The target, a bacterial protein of the DUF6150 family (possibly a single domain of it): MAKIFVVDRDYKATVKIFAVDREYKADLLYFEVDRDYKAKGDTNWFYVDREYQASVKIFWVDREYKADIKVFKVDRDFKAKWNKSHAWINRLG

The starting nanobody, 113 residues long: QVQLVESGGGLVQPGRSLRLSCAASGYPLSILDVAWYRQAPGKQRELVASINSNGRVTYADSVKGRFTISRDNGKNTVYLQMNSLKPEDTAVYYCNVGRSPYWGQGTQVTVSS

This is the structural model for those sequences.
């Protein structure tokens, strides 16, 4: 289950994320869910308010070269997927 | 680091308008979710309006038809246009980016005669 806690400093993060402006540029297409039980796999993200609730701590970086994963938010759960093989598959949730 | 500045609050009479701004430095707001929240004294912070990276907007029922959230990518700024203000809109308004659990100081909006 991808339970996401957003941190304010890169050194606090488990993984650094860069948001891209096009689906084809992303490593991961993710869908945001509104309940923790819906946060299946790596691709359905549920944001949590407390660090202890999280499966992974993320930091939004300002440059693509700083990121471990490039992501794009999709508007339907069936669109959420990894676009390519990646070192972080099965490691977010 | 992303830094955010909320601005545009003030004291206004009922029925008037204000435009709040959420400006970021060092990170483009066009690709992150941005939301406005408000907190009145003694109450919990509540969602007012949101605009996602795809341009979809959501409003609280109490503000629908009166408030408009928008994004100016050229200025890296998200706005909340607040029309027909009521005393019940009095609160500190906060913007939030990327679902961060960290909150700034906000901007005070006071609607009073």
């Amino acid at each position: 289950m991808a339970k996401i806690f957003v941190v304010d400093r890169d050194y606090k993060a488990t993984v650094k994320i860069f948001a891209v402006d096009r689906e084809y540029k992303a490593d991961l297409l993710y869908f945001e869910v509104d309940r923790d039980y819906k946060a299946k796999g790596d691709t359905n993200w549920f944001y949590v308010d407390r660090e202890y609730q999280a499966s992974v701590k993320i930091f939004w970086v300002d440059r693509e070269y700083k990121a471990d994963i490039k992501v794009f938010k999709v508007d339907r759960d069936f669109k959420a997927k990894w676009n390519k093989s990646h070192a972080w598959i099965n490691r977010l949730g | 680091q992303v830094q955010l500045v909320e601005s545009g609050g003030g004291l206004v009479q009922p029925g008037r308008s204000l435009r709040l701004s959420c400006a970021a430095s060092g990170y483009p707001l066009s690709i992150l979710d941005v939301a406005w929240y408000r907190q009145a004294p003694g109450k919990q912070r509540e969602l007012v309006a949101s605009i996602n990276s795809n341009g979809r907007v959501t409003y609280a029922d109490s503000v629908k038809g009166r408030f408009t959230i928008s994004r100016d990518n050229g200025k890296n700024t998200v706005y909340l246009q607040m029309n027909s203000l009521k005393p019940e809109d009095t609160a500190v308004y906060y913007c939030n980016v990327g679902r961060s659990p960290y909150w700034g100081q906000g901007t005070q909006v006071t609607v009073s005669s």

The site combined target strands bearing Phe5, Val6, Ala19, Glu32, Trp60, Phe72 and Lys73 with loops bearing Val7, Asp8, Arg9, Tyr47 and Asp75. Residues are numbered sequentially along each chain, not by an antibody scheme. All structures and binding outcomes here were computed, not measured.

At the start, the nanobody's CDR1 placed Tyr27 and Leu32 against target Trp60, Ile31 against Ala19, and Asp33 in a salt bridge with Lys73. Arg56 in CDR2 paired with target Asp75. In CDR3, Gly98 hydrogen-bonded through its backbone to target Trp60, Arg99 paired with Glu32, and Pro101 and Tyr102 lay along Phe5 to Asp8. This design served as the current lead until a variant outranked it.

Round 1 tried D33G/R56I, a large predicted loss. The variant could not be placed reliably on the target. Glycine and isoleucine carry no charge, so neither could keep the salt bridges to target Lys73 and Asp75, and losing one or both may have been responsible.

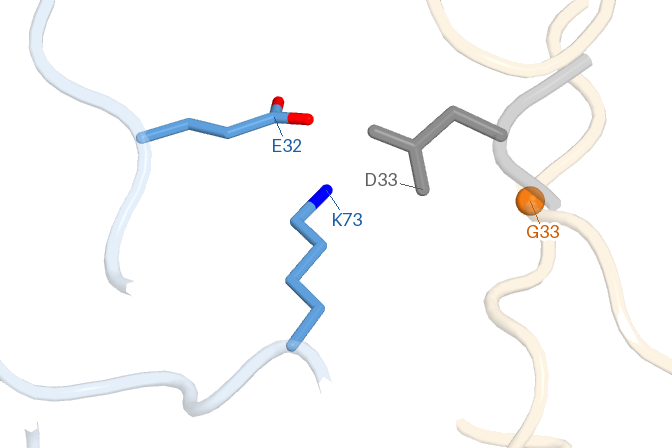
D33G near target Glu32 and Lys73, with the old side chain in gray, the new one in orange and target residues in blue. Only one of the repeated predictions is pictured each time, with dashes for its possible hydrogen bonds; only those that persist from model to model count as bonds in the text.

In round 2, S53N/P101A was expected to help, and it became the current lead. In CDR2, Ser53 had only grazed target Lys73, whereas the longer Asn53 rested against it. Ala101 kept the contact with target Phe5 and added a backbone-to-backbone hydrogen bond with Val6. Proline has no amide hydrogen to donate, so replacing it plausibly let CDR3 pair with that strand. The Arg56 bridge to target Asp75 disappeared, suggesting it was dispensable.

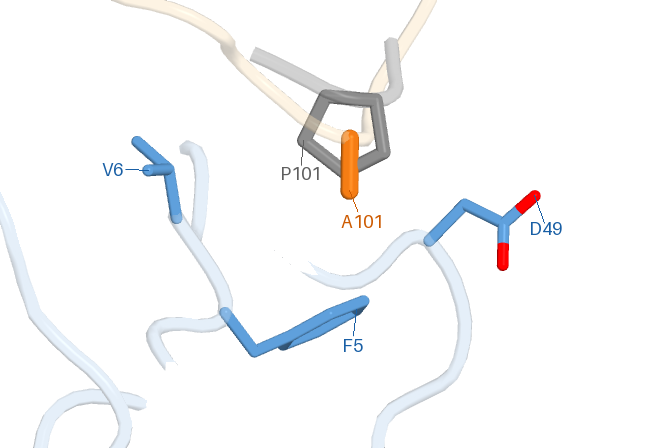
P101A beside target Phe5, Val6 and Asp49.

L32F/D33N/Y102T, in round 3, was expected to hurt badly. No dependable binding geometry emerged. The changes enlarged the residue against target Trp60, neutralized the partner of Lys73 and removed the ring lying on Phe5, Val7 and Asp8. Any of these could have mattered.

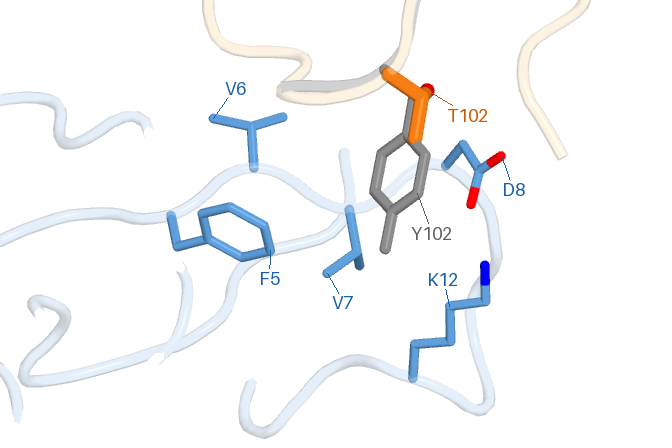
Y102T near target Phe5, Val7 and Asp8, with the variant laid onto the earlier design's pose.

Round 4 brought L32R/R99L/Y102N and a steep predicted loss, again with no trustworthy model of the complex. Leu32 had offered target Trp60 a nonpolar surface, and Arg99 had offered Glu32 a positive charge. The changes swapped those chemistries, probably a poor match for the target, while also shrinking Tyr102.

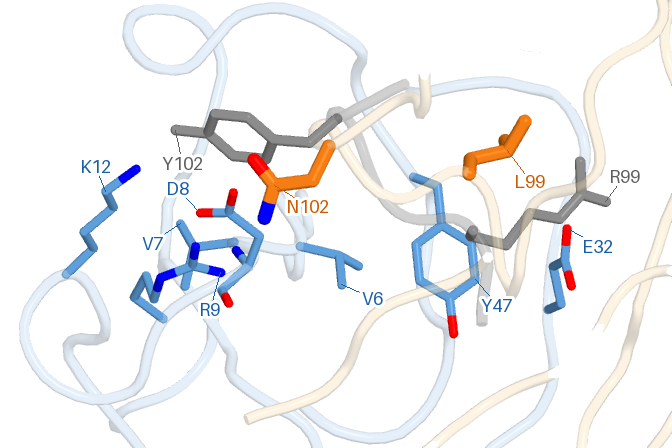
Y102N and R99L near target Val7, Asp8, Glu32 and Tyr47, with the variant laid onto the earlier design's pose.

For round 5, Y27I/Y102R gave a predicted loss. Tyr27 had touched target Trp60, Val61 and Asp62 and hydrogen-bonded to the backbones of Ala19 and Val61. Isoleucine, with no hydroxyl, kept only the Trp60 contact. Arg102 formed a salt bridge with target Asp8 but left Phe5 and Val7, and the bond between Ala101 and target Val6 vanished. The new ion pair apparently could not repay these losses.

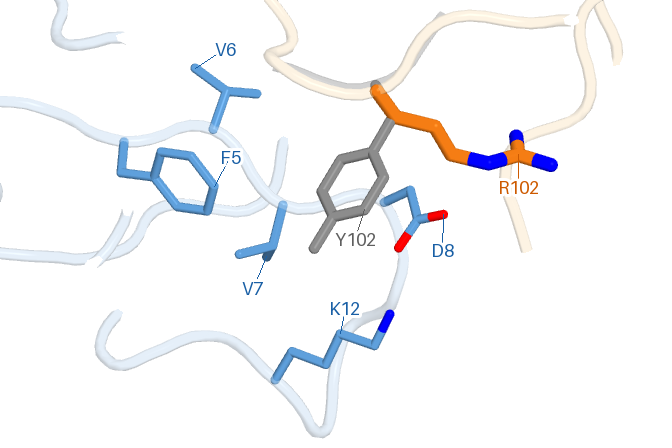
Y102R beside target Phe5, Val7 and Asp8.

The changes in round 6, G26E/Y27K/Y102Q, were expected to hurt severely. How this variant would sit on the target remained uncertain. Two tyrosine rings gave way to flexible polar chains, and an acid replaced a glycine that had brushed target Asp62, so both poorer packing and charge repulsion were possible causes.

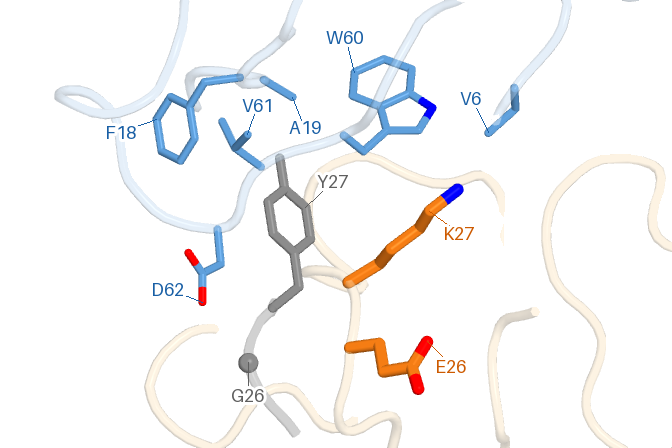
Y27K and G26E near target Ala19, Trp60, Val61 and Asp62.

Round 7 introduced I31T/Y102M, a predicted gain that was carried forward. Ile31 had touched only target Ala19. Threonine is similarly branched but carries a hydroxyl, and it hydrogen-bonded to the Ala19 backbone while also reaching Val20 and Asp21. Nearby, Leu32 picked up target Ala19 and Asp33 settled against Lys73. Met102 kept only Asp8 of the tyrosine's partners, so the contacts pointed to Thr31 as the likelier contributor, though it was not tested alone.

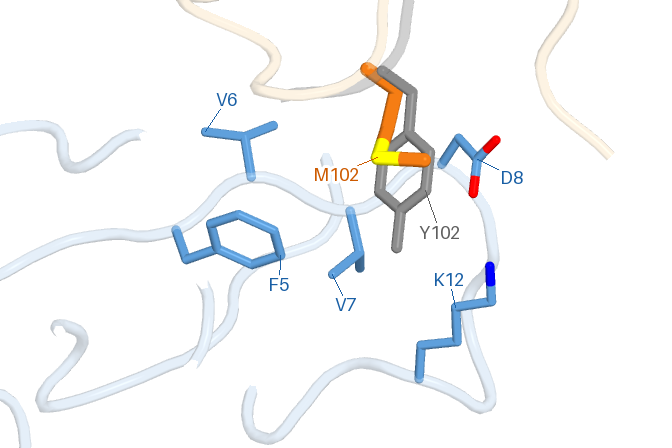
Y102M beside target Phe5, Val7 and Asp8.

A predicted loss followed T31L/R99K in round 8. Leu31 still touched target Ala19 and Asp21 but lost Val20 and the backbone hydrogen bond. Lys99 preserved the salt bridge to target Glu32 and the contact with Tyr47, although it packed less against Glu32 than arginine had. Taken with Ile31, this suggested that the patch preferred a small hydrogen-bonding side chain to a purely nonpolar one.

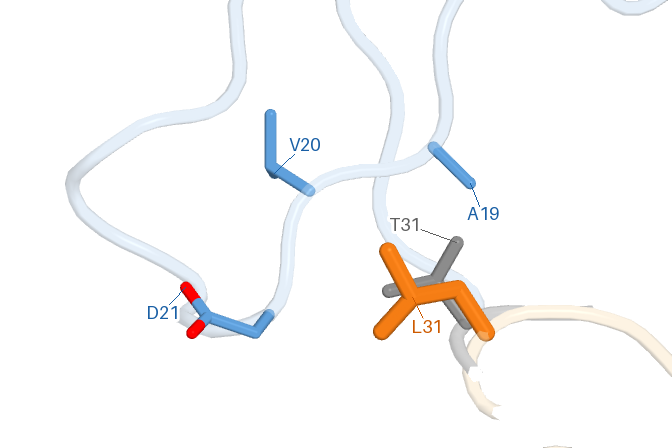
T31L against target Ala19, Val20 and Asp21.

In round 9, G98L/S100L produced a heavy predicted loss, with no convincing bound arrangement. Gly98 had held its backbone close enough to hydrogen-bond with target Trp60, and Ser100 had skimmed Val6. Two leucines may have crowded this stretch of CDR3 or altered its shape.

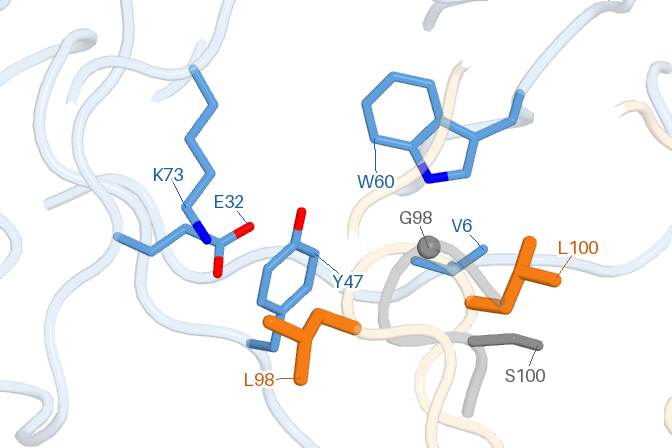
S100L and G98L near target Val6, Glu32, Tyr47 and Trp60.

G26S/N54Y/M102Y, the changes in round 10, were expected to help and made the new current lead. Asn54 in CDR2 had hardly reached target Phe72, but Tyr54 lay against both Phe72 and Asp75, as a broad ring with a polar tip can. Restoring Tyr102 recovered target Phe5 and Val7. Ser26, like the glycine before it, only brushed target Asp62. The tyrosines therefore seemed the likely source of the gain, in unknown shares.

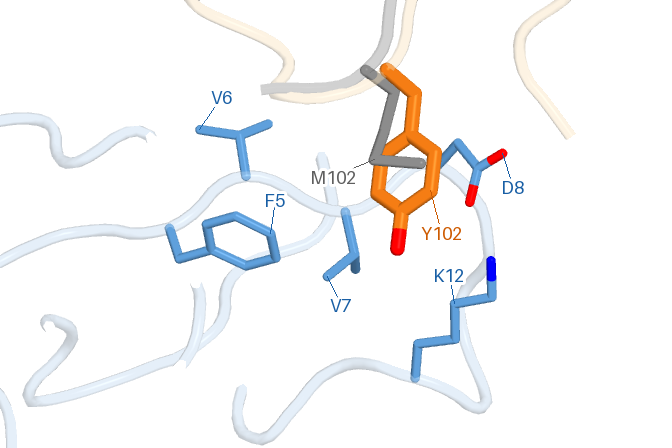
M102Y beside target Phe5, Val7 and Asp8.

Round 11 tested S26N/S100R, which was expected to hurt considerably. Asn26 gained a backbone hydrogen bond to target Arg63, while Arg100 made only glancing contact with Val6 and Trp60. Meanwhile Ala101 lost its bond to target Val6 and Tyr102 left Val7. The bulkier residue at position 100 may have displaced its neighbours from the strand.

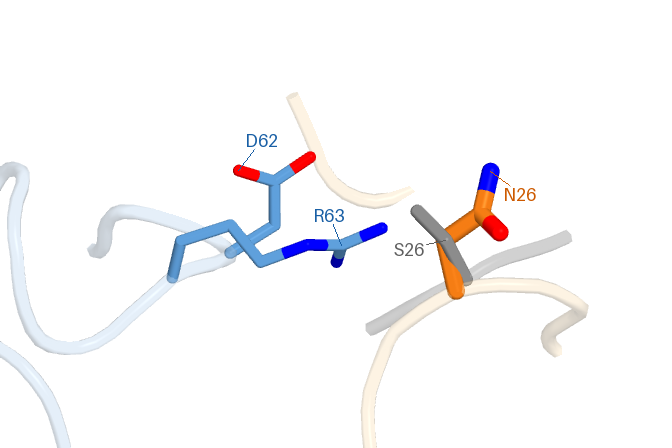
S26N near target Asp62 and Arg63.

With R99V/S100Q, round 12 showed a large predicted loss. Val99 still touched target Glu32 and Tyr47 but could form no salt bridge. Gln100 packed against target Val6 and Tyr47, more than serine had managed, yet Gly98 lost its bond to Trp60 and Ala101 left Phe5. The added contact seemed to come at the expense of the loop's overall fit.

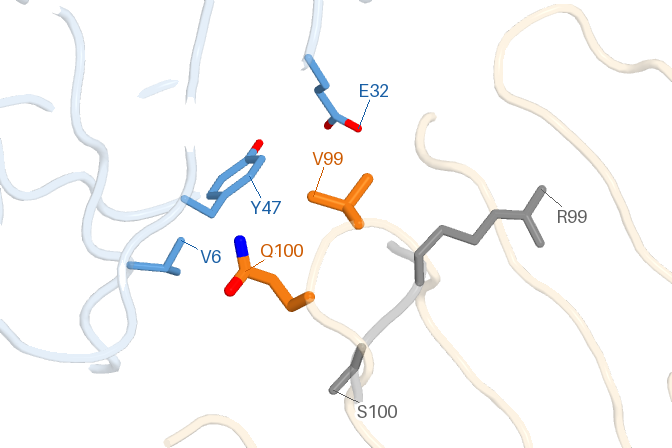
R99V and S100Q near target Val6, Glu32 and Tyr47, with the old binder laid onto the new pose.

Round 13 paired L32F/A101L, for a sharp predicted loss. Phe32 touched the same target residues as leucine, Ala19 and Trp60, but Leu101 held no lasting contact, giving up Phe5 and the Val6 bond. The hydrogen bonds from Thr31 and Gly98 went too. New polar contacts elsewhere, including the Arg56 bridge to target Asp75, did not compensate. Extra bulk at either position may have shifted the binder.

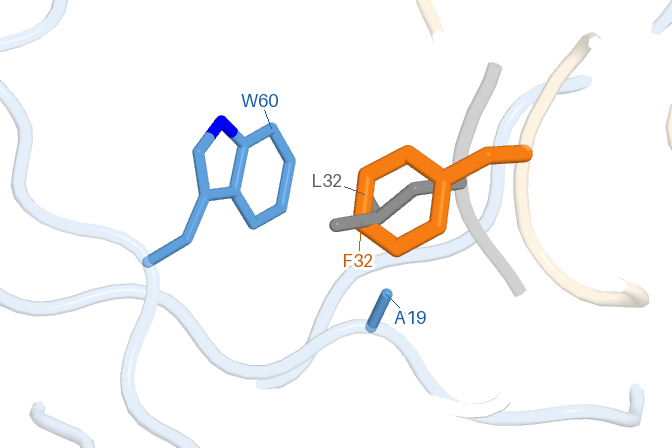
L32F against target Ala19 and Trp60.

S26Y/Y54P was expected to hurt greatly in round 14. Tyr26 reached target Asp62 no better than serine had. Pro54 gave up Phe72 and Asp75, and neighbouring Asn53 lost a hydrogen bond to the target Lys73 backbone. Proline probably both removed a useful surface and constrained CDR2.

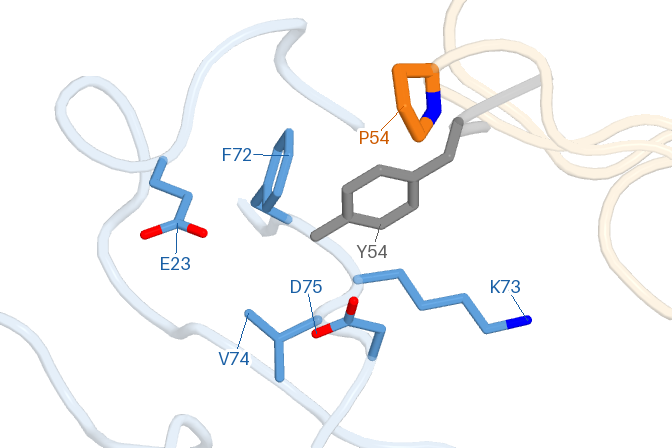
Y54P near target Phe72, Lys73 and Asp75.

Round 15 combined L32F/G98N and gave a major predicted loss. Phe32 again found no new partner. Asn98 leaned on target Trp60 but lacked glycine's backbone bond to it, while Tyr27 left Trp60, Thr31 lost its bond to Ala19 and Ala101 left Phe5. As in rounds 9 and 13, the space around Trp60 appeared to have little room for larger residues.

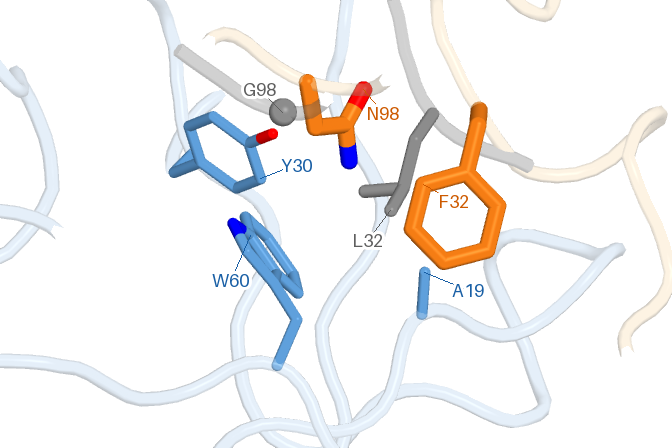
G98N and L32F near target Ala19, Tyr30 and Trp60.

In round 16, D33E/Y102R was expected to hurt substantially. Glu33 kept the salt bridge to target Lys73 but no longer packed against it, and like aspartate it lay near the negative Glu32. Arg102 abandoned target Phe5 and Val7 and approached the positive Arg9, this time without a salt bridge to Asp8. Lost packing and repulsion could both have contributed.

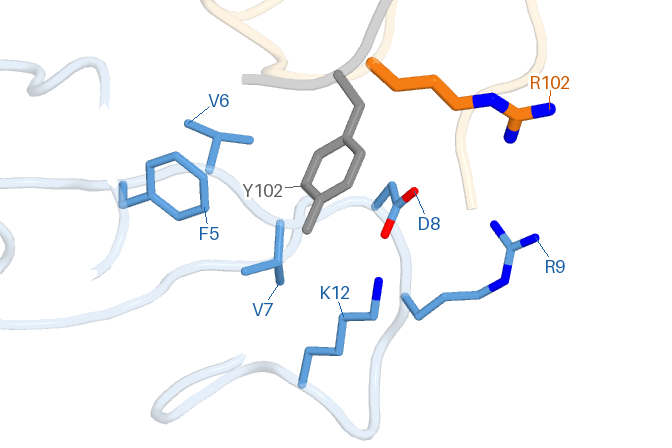
Y102R near target Phe5, Val7, Asp8 and Arg9.

The best design was the lead from round 10, carrying G26S/I31T/S53N/N54Y/P101A, with a confidently modelled interface and a large predicted gain over the start: QVQLVESGGGLVQPGRSLRLSCAASSYPLSTLDVAWYRQAPGKQRELVASINNYGRVTYADSVKGRFTISRDNGKNTVYLQMNSLKPEDTAVYYCNVGRSAYWGQGTQVTVSS

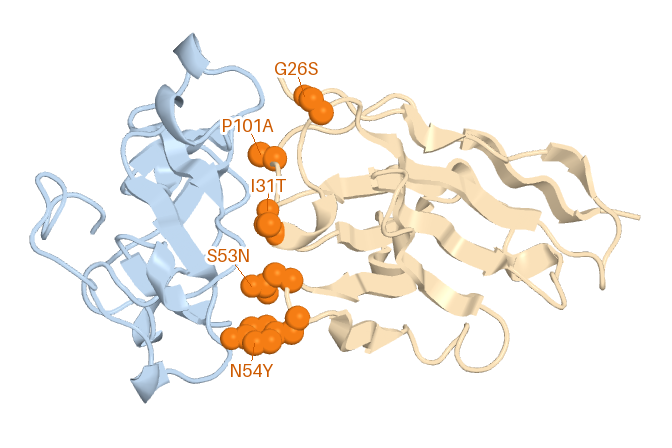
The whole final complex, with the target in pale blue, the binder in pale orange and side chains that differ from the start as orange spheres.

Because every round combined changes, the preferences at single positions are inferences. In CDR3, the predictions favor glycine at 98 for its backbone bond to target Trp60, arginine at 99 for Glu32 and Tyr47, and a small residue at 100. They favor alanine at 101, where the backbone can pair with target Val6, and tyrosine at 102 to cover Phe5, Val7 and Asp8, although methionine was tolerated there.

In CDR1, they favor tyrosine at 27 and leucine at 32 against target Trp60, threonine at 31 for the Ala19 backbone, and aspartate at 33 for Lys73. In CDR2, they favor asparagine at 53 beside the target Lys73 backbone and tyrosine at 54 over Phe72 and Asp75. Position 26 offered little contact.

The predictions argue against added bulk at 32, 98, 100 or 101, loss of charge at 33 or 99, proline at 54, and charged replacements for the tyrosines at 27 and 102. Above all, they favor preserving the backbone hydrogen bonds to target Val6, Ala19 and Trp60, since no variant that lost one was expected to help, whatever contacts it gained.